Student: The target is the flagellar protein FliT from Paenibacillus anaericanus: MDRQRSELLERRNQRYVELLNISKRQVHHVHNEDWLEDLDGFLALMGEWAMVRQELDKLNEQIVVEGLSPNELENYNEAIRPSVIEAMDNQQFVEQKFQDQFLELSKSMKSVRDQQTVLQAYYGTRRTEFEPIYFDEKK
The starting minibinder is: SISEIHIRLIAINMLMLKDAEGVDQEGMSESLAKLEEFKNKKEAGEPVDEEEEEEVIEEAADLILDALKIHNKIPN

The predicted pose of the binder on its target:
């Protein structure tokens, strides 16, 4: 393997390590109890991820153009495989935290609506100037 | 309220994710327009259908989660 090809593969593996490091920072961020109040920091990490992912797409395209064989890639791929798996696991954890927050938001909105419906049913049996502006839809 | 804060965060995330390759850009743009309509009504003090608002938010959340999974894919 010539020097140019090994530098390309080493650079690609460095980008995978960068993805892992970004994913670790995202996991650390979402472990914070108040992480939604400082979402700007998380959004910056998403931007960093997108930039590195784009560079990685370009490097992988260059590897195809260079015609590197699977054997030339195998040692580099094996060296980085644990880091890629950990980054994927970290991203799945972050995705679950978003899903949990959206579920909590839905529950919070439903609780407020239920309280308003109870109040409207109680006061709505009286002649008031404002009839219920909205009704619970059939769902 | 809590829902207004989350709606803004949903909209920001959709804007960050909308241009990623493979996302449902048309669906996300349509969802953003619906969220903006509710935001404008609330800012104007107009009444909103809260059940419809919840449905729009849940749809937006699903679109964000799908887009986030695409964003998080690691190229091989």
């Amino acid at each position: 393997m010539d020097r140019q090809r090994s530098e390309l593969l080493e650079r690609r593996n460095q980008r995978y390590v960068e993805l892992l490091n970004i994913s670790k920072r995202q996991v650390h961020h979402v472990h914070n109890e108040d992480w939604l109040e400082d979402l700007d920091g998380f959004l910056a990490l998403m931007g960093e991820w997108a930039m590195v992912r784009q560079e990685l797409d370009k490097l992988n395209e260059q590897i195809v153009v260079e015609g590197l064989s699977p054997n030339e890639l195998e040692n580099y791929n094996e060296a980085i495989r644990p880091s890629v798996i950990e980054a994927m696991d970290n991203q799945q954890f972050v995705e679950q935290k978003f899903q949990d927050q959206f579920l909590e938001l839905s529950k919070s909105m439903k609780s407020v609506r239920d309280q308003q419906t109870v109040l409207q049913a109680y006061y709505g049996t009286r002649r008031t100037e404002f009839e219920p502006i909205y009704f619970d839809e059939k769902k | 309220s809590i829902s207004e804060i989350h709606i803004r965060l949903i909209a920001i995330n959709m804007l960050m994710l909308k241009d990623a390759e493979g996302v449902d850009q048309e669906g996300m743009s349509e969802s953003l327009a619906k969220l903006e309509e509710f935001k404008n009504k609330k800012e104007a003090g107009e009444p909103v259908d809260e059940e419809e608002e919840e449905e729009v938010i849940e749809e937006a959340a699903d679109l964000i989660l799908d887009a986030l999974k695409i964003h998080n894919k690691i190229p091989n």
How does it sit?

Tutor: Binder helices 1 and 3 lie against the target's helices around L36, L43, F98 and F102, and the binder's tail tucks I74 among target Y16, L19, W49 and M88. These structures and all binding changes are computational predictions, not observations. Mutated residues are always the binder's, and the residues they touch are the target's.

Student: E50 touches R113, and N72 hydrogen-bonds to Q91 and E95. What do E50->Q and N72->M do?

Tutor: Predicted affinity falls sharply. Q50 hydrogen-bonds to Q116, while M72 touches W49 and Q91. Losing the asparagine's bonds, or the charge near R113, may be responsible.

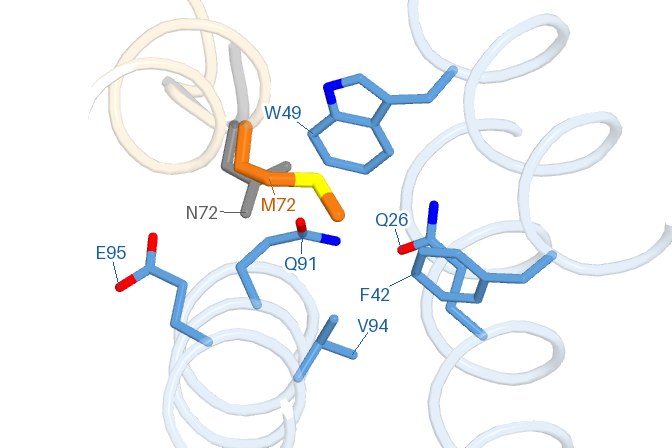
N72->M near target W49, Q91 and E95, with old side chains gray, new ones orange and target residues blue. Dashes in these pictures mark polar contacts in a single prediction; the text goes by what most predictions agree on, which may be fewer bonds.

Student: And R8->I, A11->K and D19->Y, at helix 1 positions without lasting contacts?

Tutor: Predicted affinity rises, making this mutant the incumbent. I8 meets L36 and L39, K11 touches L39 and L43 and salt-bridges D40, and Y19 covers G47 and A50. Together they probably extend the binding face.

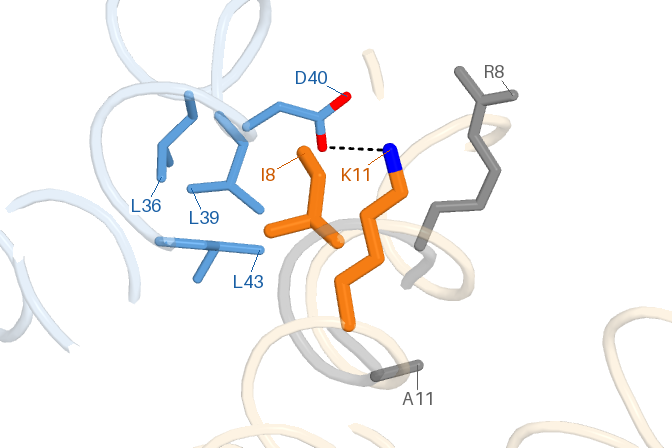
A11->K and R8->I beside target L36, L39, D40 and L43.

Student: Y19 covers G47 and A50, E58 bonds to S106 and K110, and H71 sits against M46, W49 and A50. What about Y19->D, E58->D and H71->F?

Tutor: The modelled interaction gets weaker. D19 salt-bridges R53, the shorter D58 loses K110, and F71 keeps the packing but loses a hydrogen bond to M46's backbone. The new salt bridge apparently cannot offset the losses.

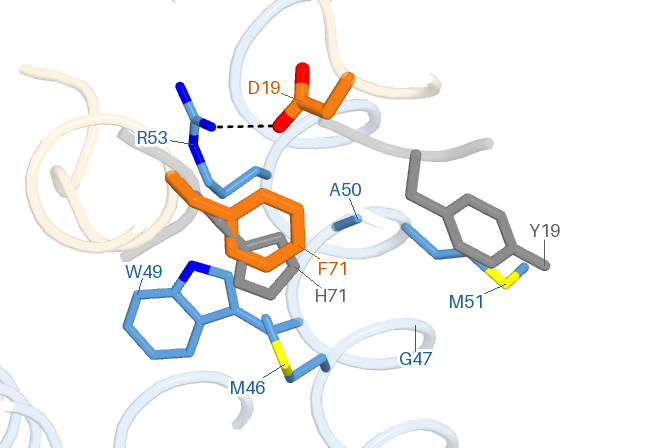
H71->F and Y19->D near target M46, W49, A50 and R53.

Student: L15 contacts L43 and M46, and L68 contacts E95 and F98. How do L15->I and L68->Y fare?

Tutor: Predicted affinity is essentially unchanged, so the incumbent stays. I15 keeps the same partners and Y68 adds M46 and V94, without evident benefit.

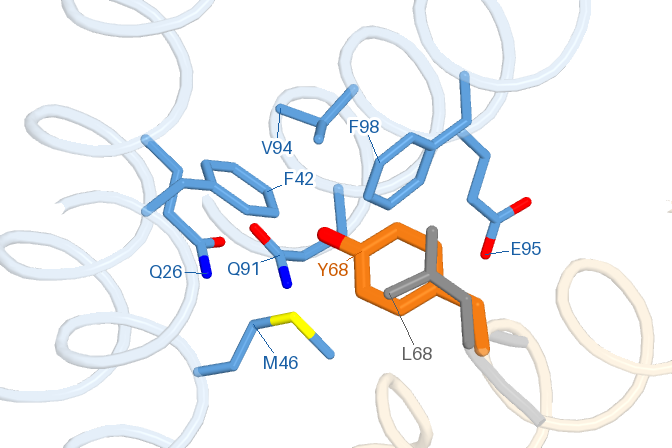
L68->Y among target M46, V94, E95 and F98.

Student: What of the loop mutations E21->Y and P75->A? E21 has no regular partner, while P75 contacts Y16, R53, L56 and D57.

Tutor: The predicted effect is strongly negative, and the binder sits differently. Y21 only grazes E95, and A75 loses its hold. Proline's rigid ring may anchor the tail.

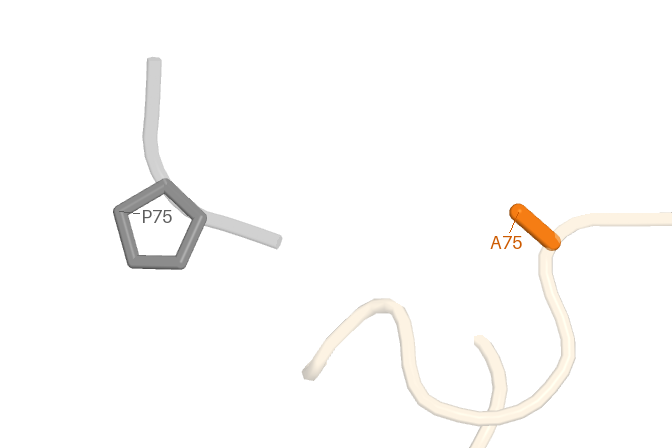
P75->A, with no target residue near enough to draw.

Student: On helix 3, L65 lies against F98, Q99 and F102, and K69 brushes E95. Suppose we try L65->Y and K69->H?

Tutor: That is a much poorer predicted binder. H69 still brushes E95, while Y65 touches E95 and Q99 but neither phenylalanine. Leucine probably fits that aromatic patch better.

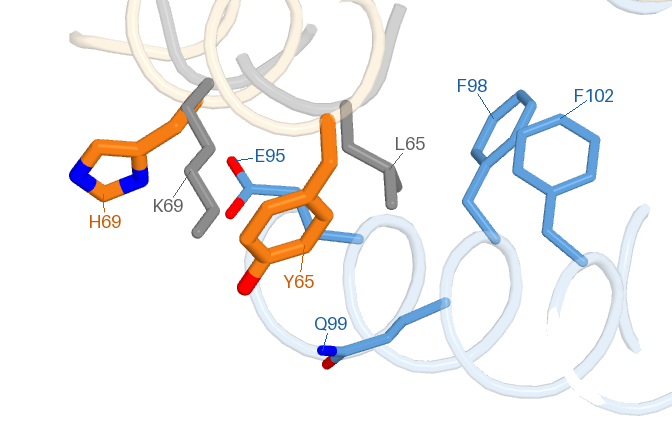
L65->Y and K69->H near target E95, F98, Q99 and F102.

Student: L9 touches F102, Y19 covers G47 and A50, and I70's backbone bonds to R53. What follows from L9->E, Y19->W and I70->L?

Tutor: Predicted affinity drops steeply, and the pose shifts. L70 keeps its bond, but E9 loses contact, W19 moves to L43 and M46, and K11's salt bridge breaks. Charge may suit position 9's greasy surroundings poorly.

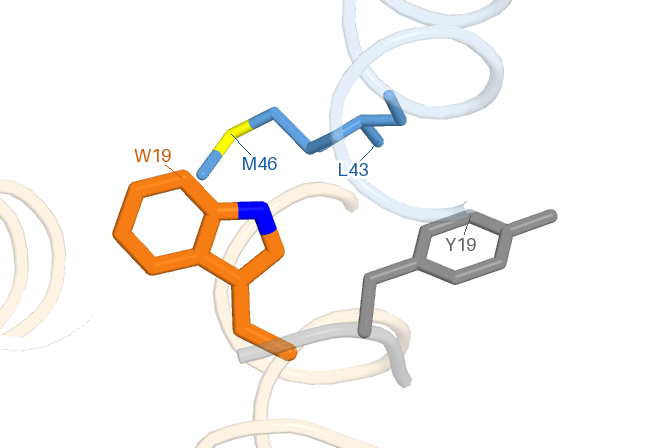
Y19->W beside target L43 and M46.

Student: And L9->E with A61->L, both at positions touching F102?

Tutor: The pair is predicted to diminish binding. E9 still touches F102 and L61 adds F98, but binder I12 and L15 lose L39 and L43, respectively. The glutamate is again a suspect, though not isolated.

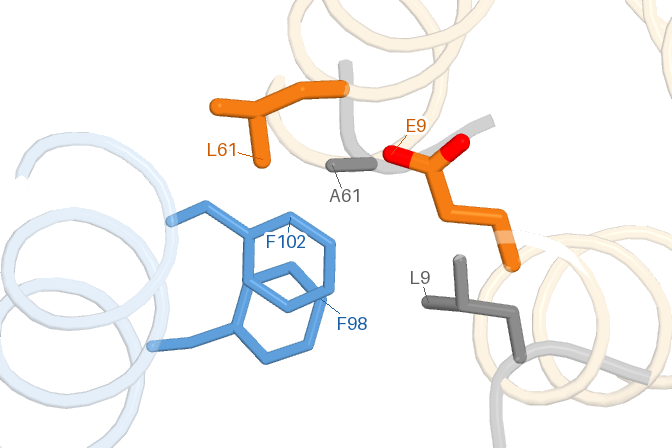
A61->L and L9->E beside target F98 and F102.

Student: I12 contacts L39 and F98, Y19 covers G47 and A50, and I74 fills its pocket. What about I12->L, Y19->W and I74->Y?

Tutor: The modelled interaction gets much weaker. L12 loses L39, W19 adds M51, and Y74 retains only V84 and M88. Tyrosine is probably too bulky for that pocket.

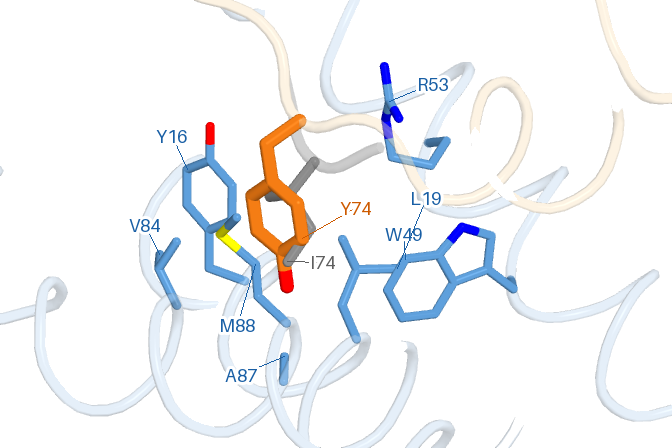
I74->Y near target Y16, L19, W49, V84 and M88.

Student: E51 skims R113, and H71 lies against M46, W49 and A50, bonding to M46's backbone. How about E51->D and H71->F?

Tutor: This is a better predicted binder and becomes the incumbent. D51 salt-bridges R113, while F71 gives up the M46 bond but keeps the packing, which suits a nonpolar ring. The earlier loss with F71 may therefore have come from its companion mutations.

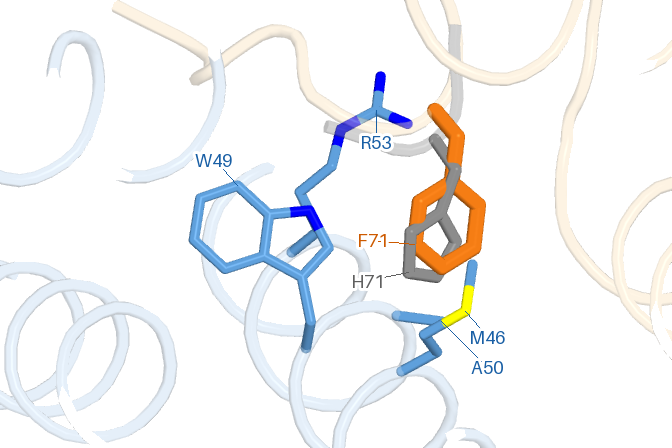
H71->F beside target M46, W49, A50 and R53.

Student: I8 touches L36 and L39, I64 touches F102, and L65 spans F98, Q99 and F102. What happens with I8->E, I64->Y and L65->R?

Tutor: Predicted affinity falls sharply, and the binder cannot be placed reliably. Putting charges against hydrophobic patches is a plausible cause.

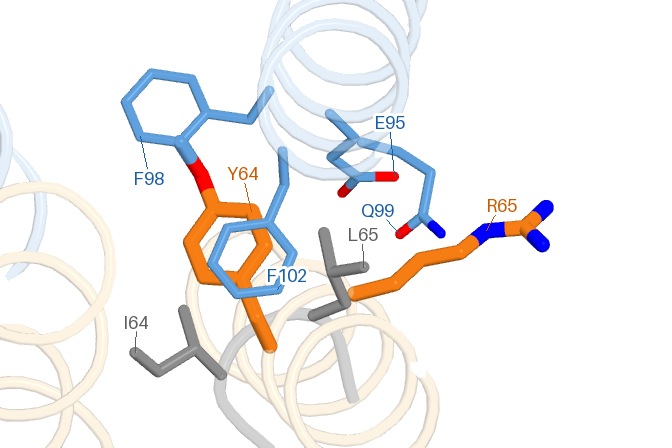
L65->R and I64->Y near target E95, F98, Q99 and F102.

Student: Y19 covers G47 and A50, F71 meets M46, W49 and A50, and N76 grazes Y16 and N60. What do Y19->D, F71->Y and N76->H give?

Tutor: A strongly negative predicted effect. D19 disengages, Y71 bonds to M46's backbone but loses A50, and H76 remains peripheral. Uncovering A50 may contribute.

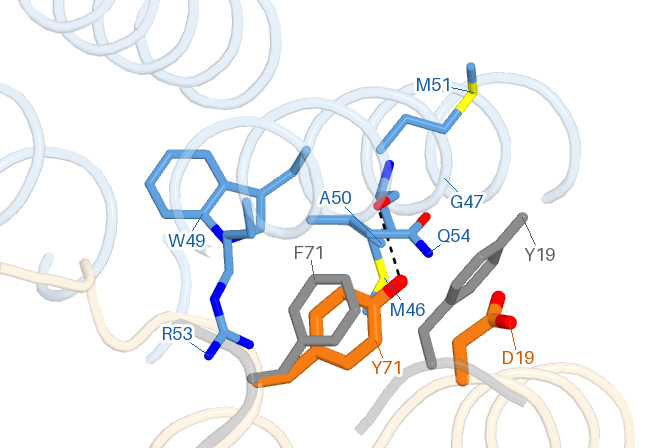
F71->Y and Y19->D near target M46, W49, A50 and R53.

Student: L9 and A61 touch F102, and N72 bonds to Q91 and E95. And with L9->R, A61->S and N72->S?

Tutor: The modelled interaction gets far weaker, leaving no trustworthy pose. Polar groups probably suit F102 badly, and serine may be too short to replace asparagine.

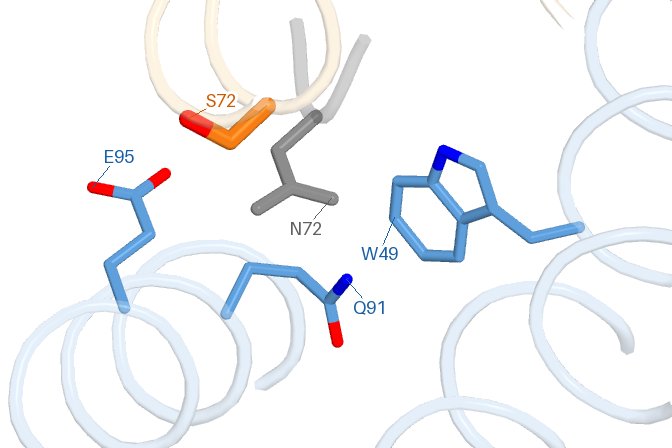
N72->S near target W49, Q91 and E95.

Student: I8 meets L36 and L39, I12 meets L39 and F98, and Y19 covers G47 and A50. What about I8->F, I12->R and Y19->K?

Tutor: They are predicted to diminish binding greatly, and the placement becomes uncertain. Arginine at position 12 would face hydrophobic residues, a likely penalty.

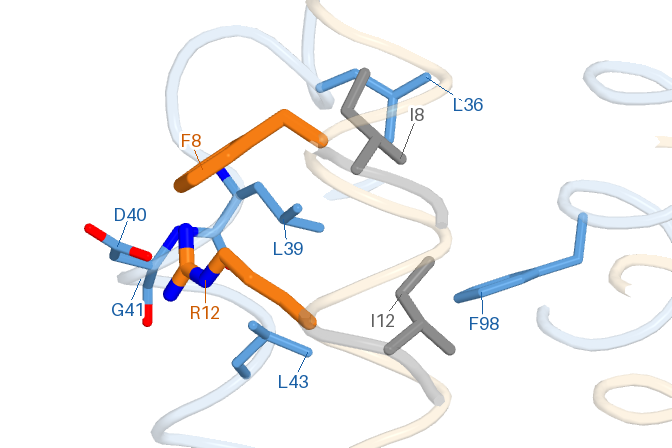
I12->R and I8->F near target L36, L39, L43 and F98.

Student: L15 rests on L43 and M46, and A61 on F102. How do L15->F and A61->M fare?

Tutor: They are predicted to boost binding, giving a new incumbent. F15 adds G47 and M61 adds L105, while binder E53 replaces D51 in a salt bridge to R113. The larger nonpolar side chains probably fill spare room.

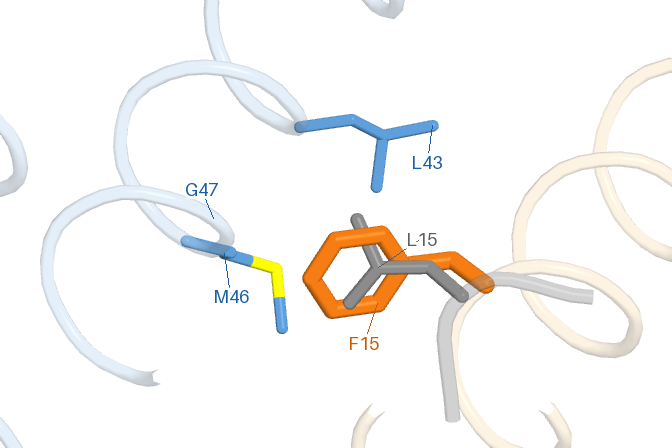
L15->F against target L43, M46 and G47.

Student: F15 now spans L43, M46 and G47, and Y19 touches A50. What about F15->I and Y19->D?

Tutor: Predicted affinity falls. I15 loses G47, while D19 keeps A50 and hydrogen-bonds to Q54. Rings seem better at covering the flat surface that glycine and alanine leave.

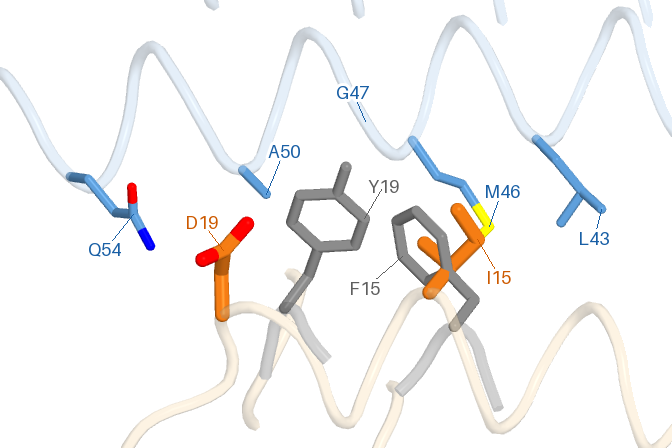
F15->I and Y19->D beside target L43, M46, G47, A50 and Q54.

Student: Which design is best overall?

Tutor: The incumbent carrying R8->I, A11->K, L15->F, D19->Y, E51->D, A61->M and H71->F, a far better predicted binder than the start, with a confidently modelled interface: SISEIHIILIKINMFMLKYAEGVDQEGMSESLAKLEEFKNKKEAGEPVDEDEEEEVIEEAMDLILDALKIFNKIPN

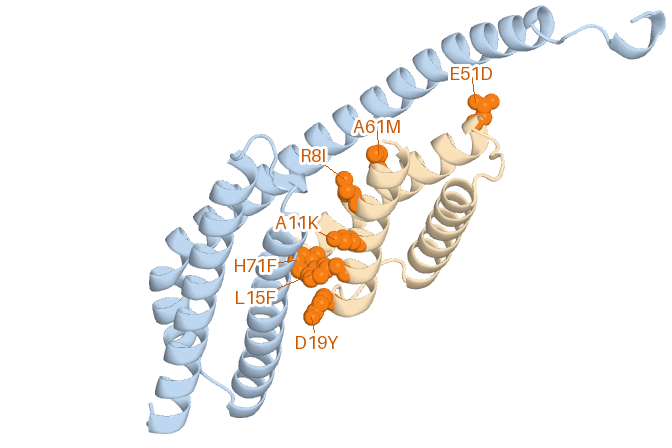
The final complex, target pale blue and binder pale orange, with changed side chains as orange spheres.

Student: What does this target want from a binder?

Tutor: Mutations came in groups, so individual preferences are inferences. The predictions favor nonpolar binder residues I8, L9, I12, M61, I64 and L65 against the target's L36, L39, F98, F102 and L105 surface, and aromatic rings at binder positions 15, 19 and 71 along target L43 to A50. They favor keeping the binder's N72 for hydrogen bonds, and I74 and P75 to seat the tail. At the edges, binder K11 complements target D40, and acidic helix 3 residues complement target K110 and R113. They disfavor mutants with charges in the hydrophobic face, aspartate or tryptophan at binder position 19, or tyrosine at 65 or 74.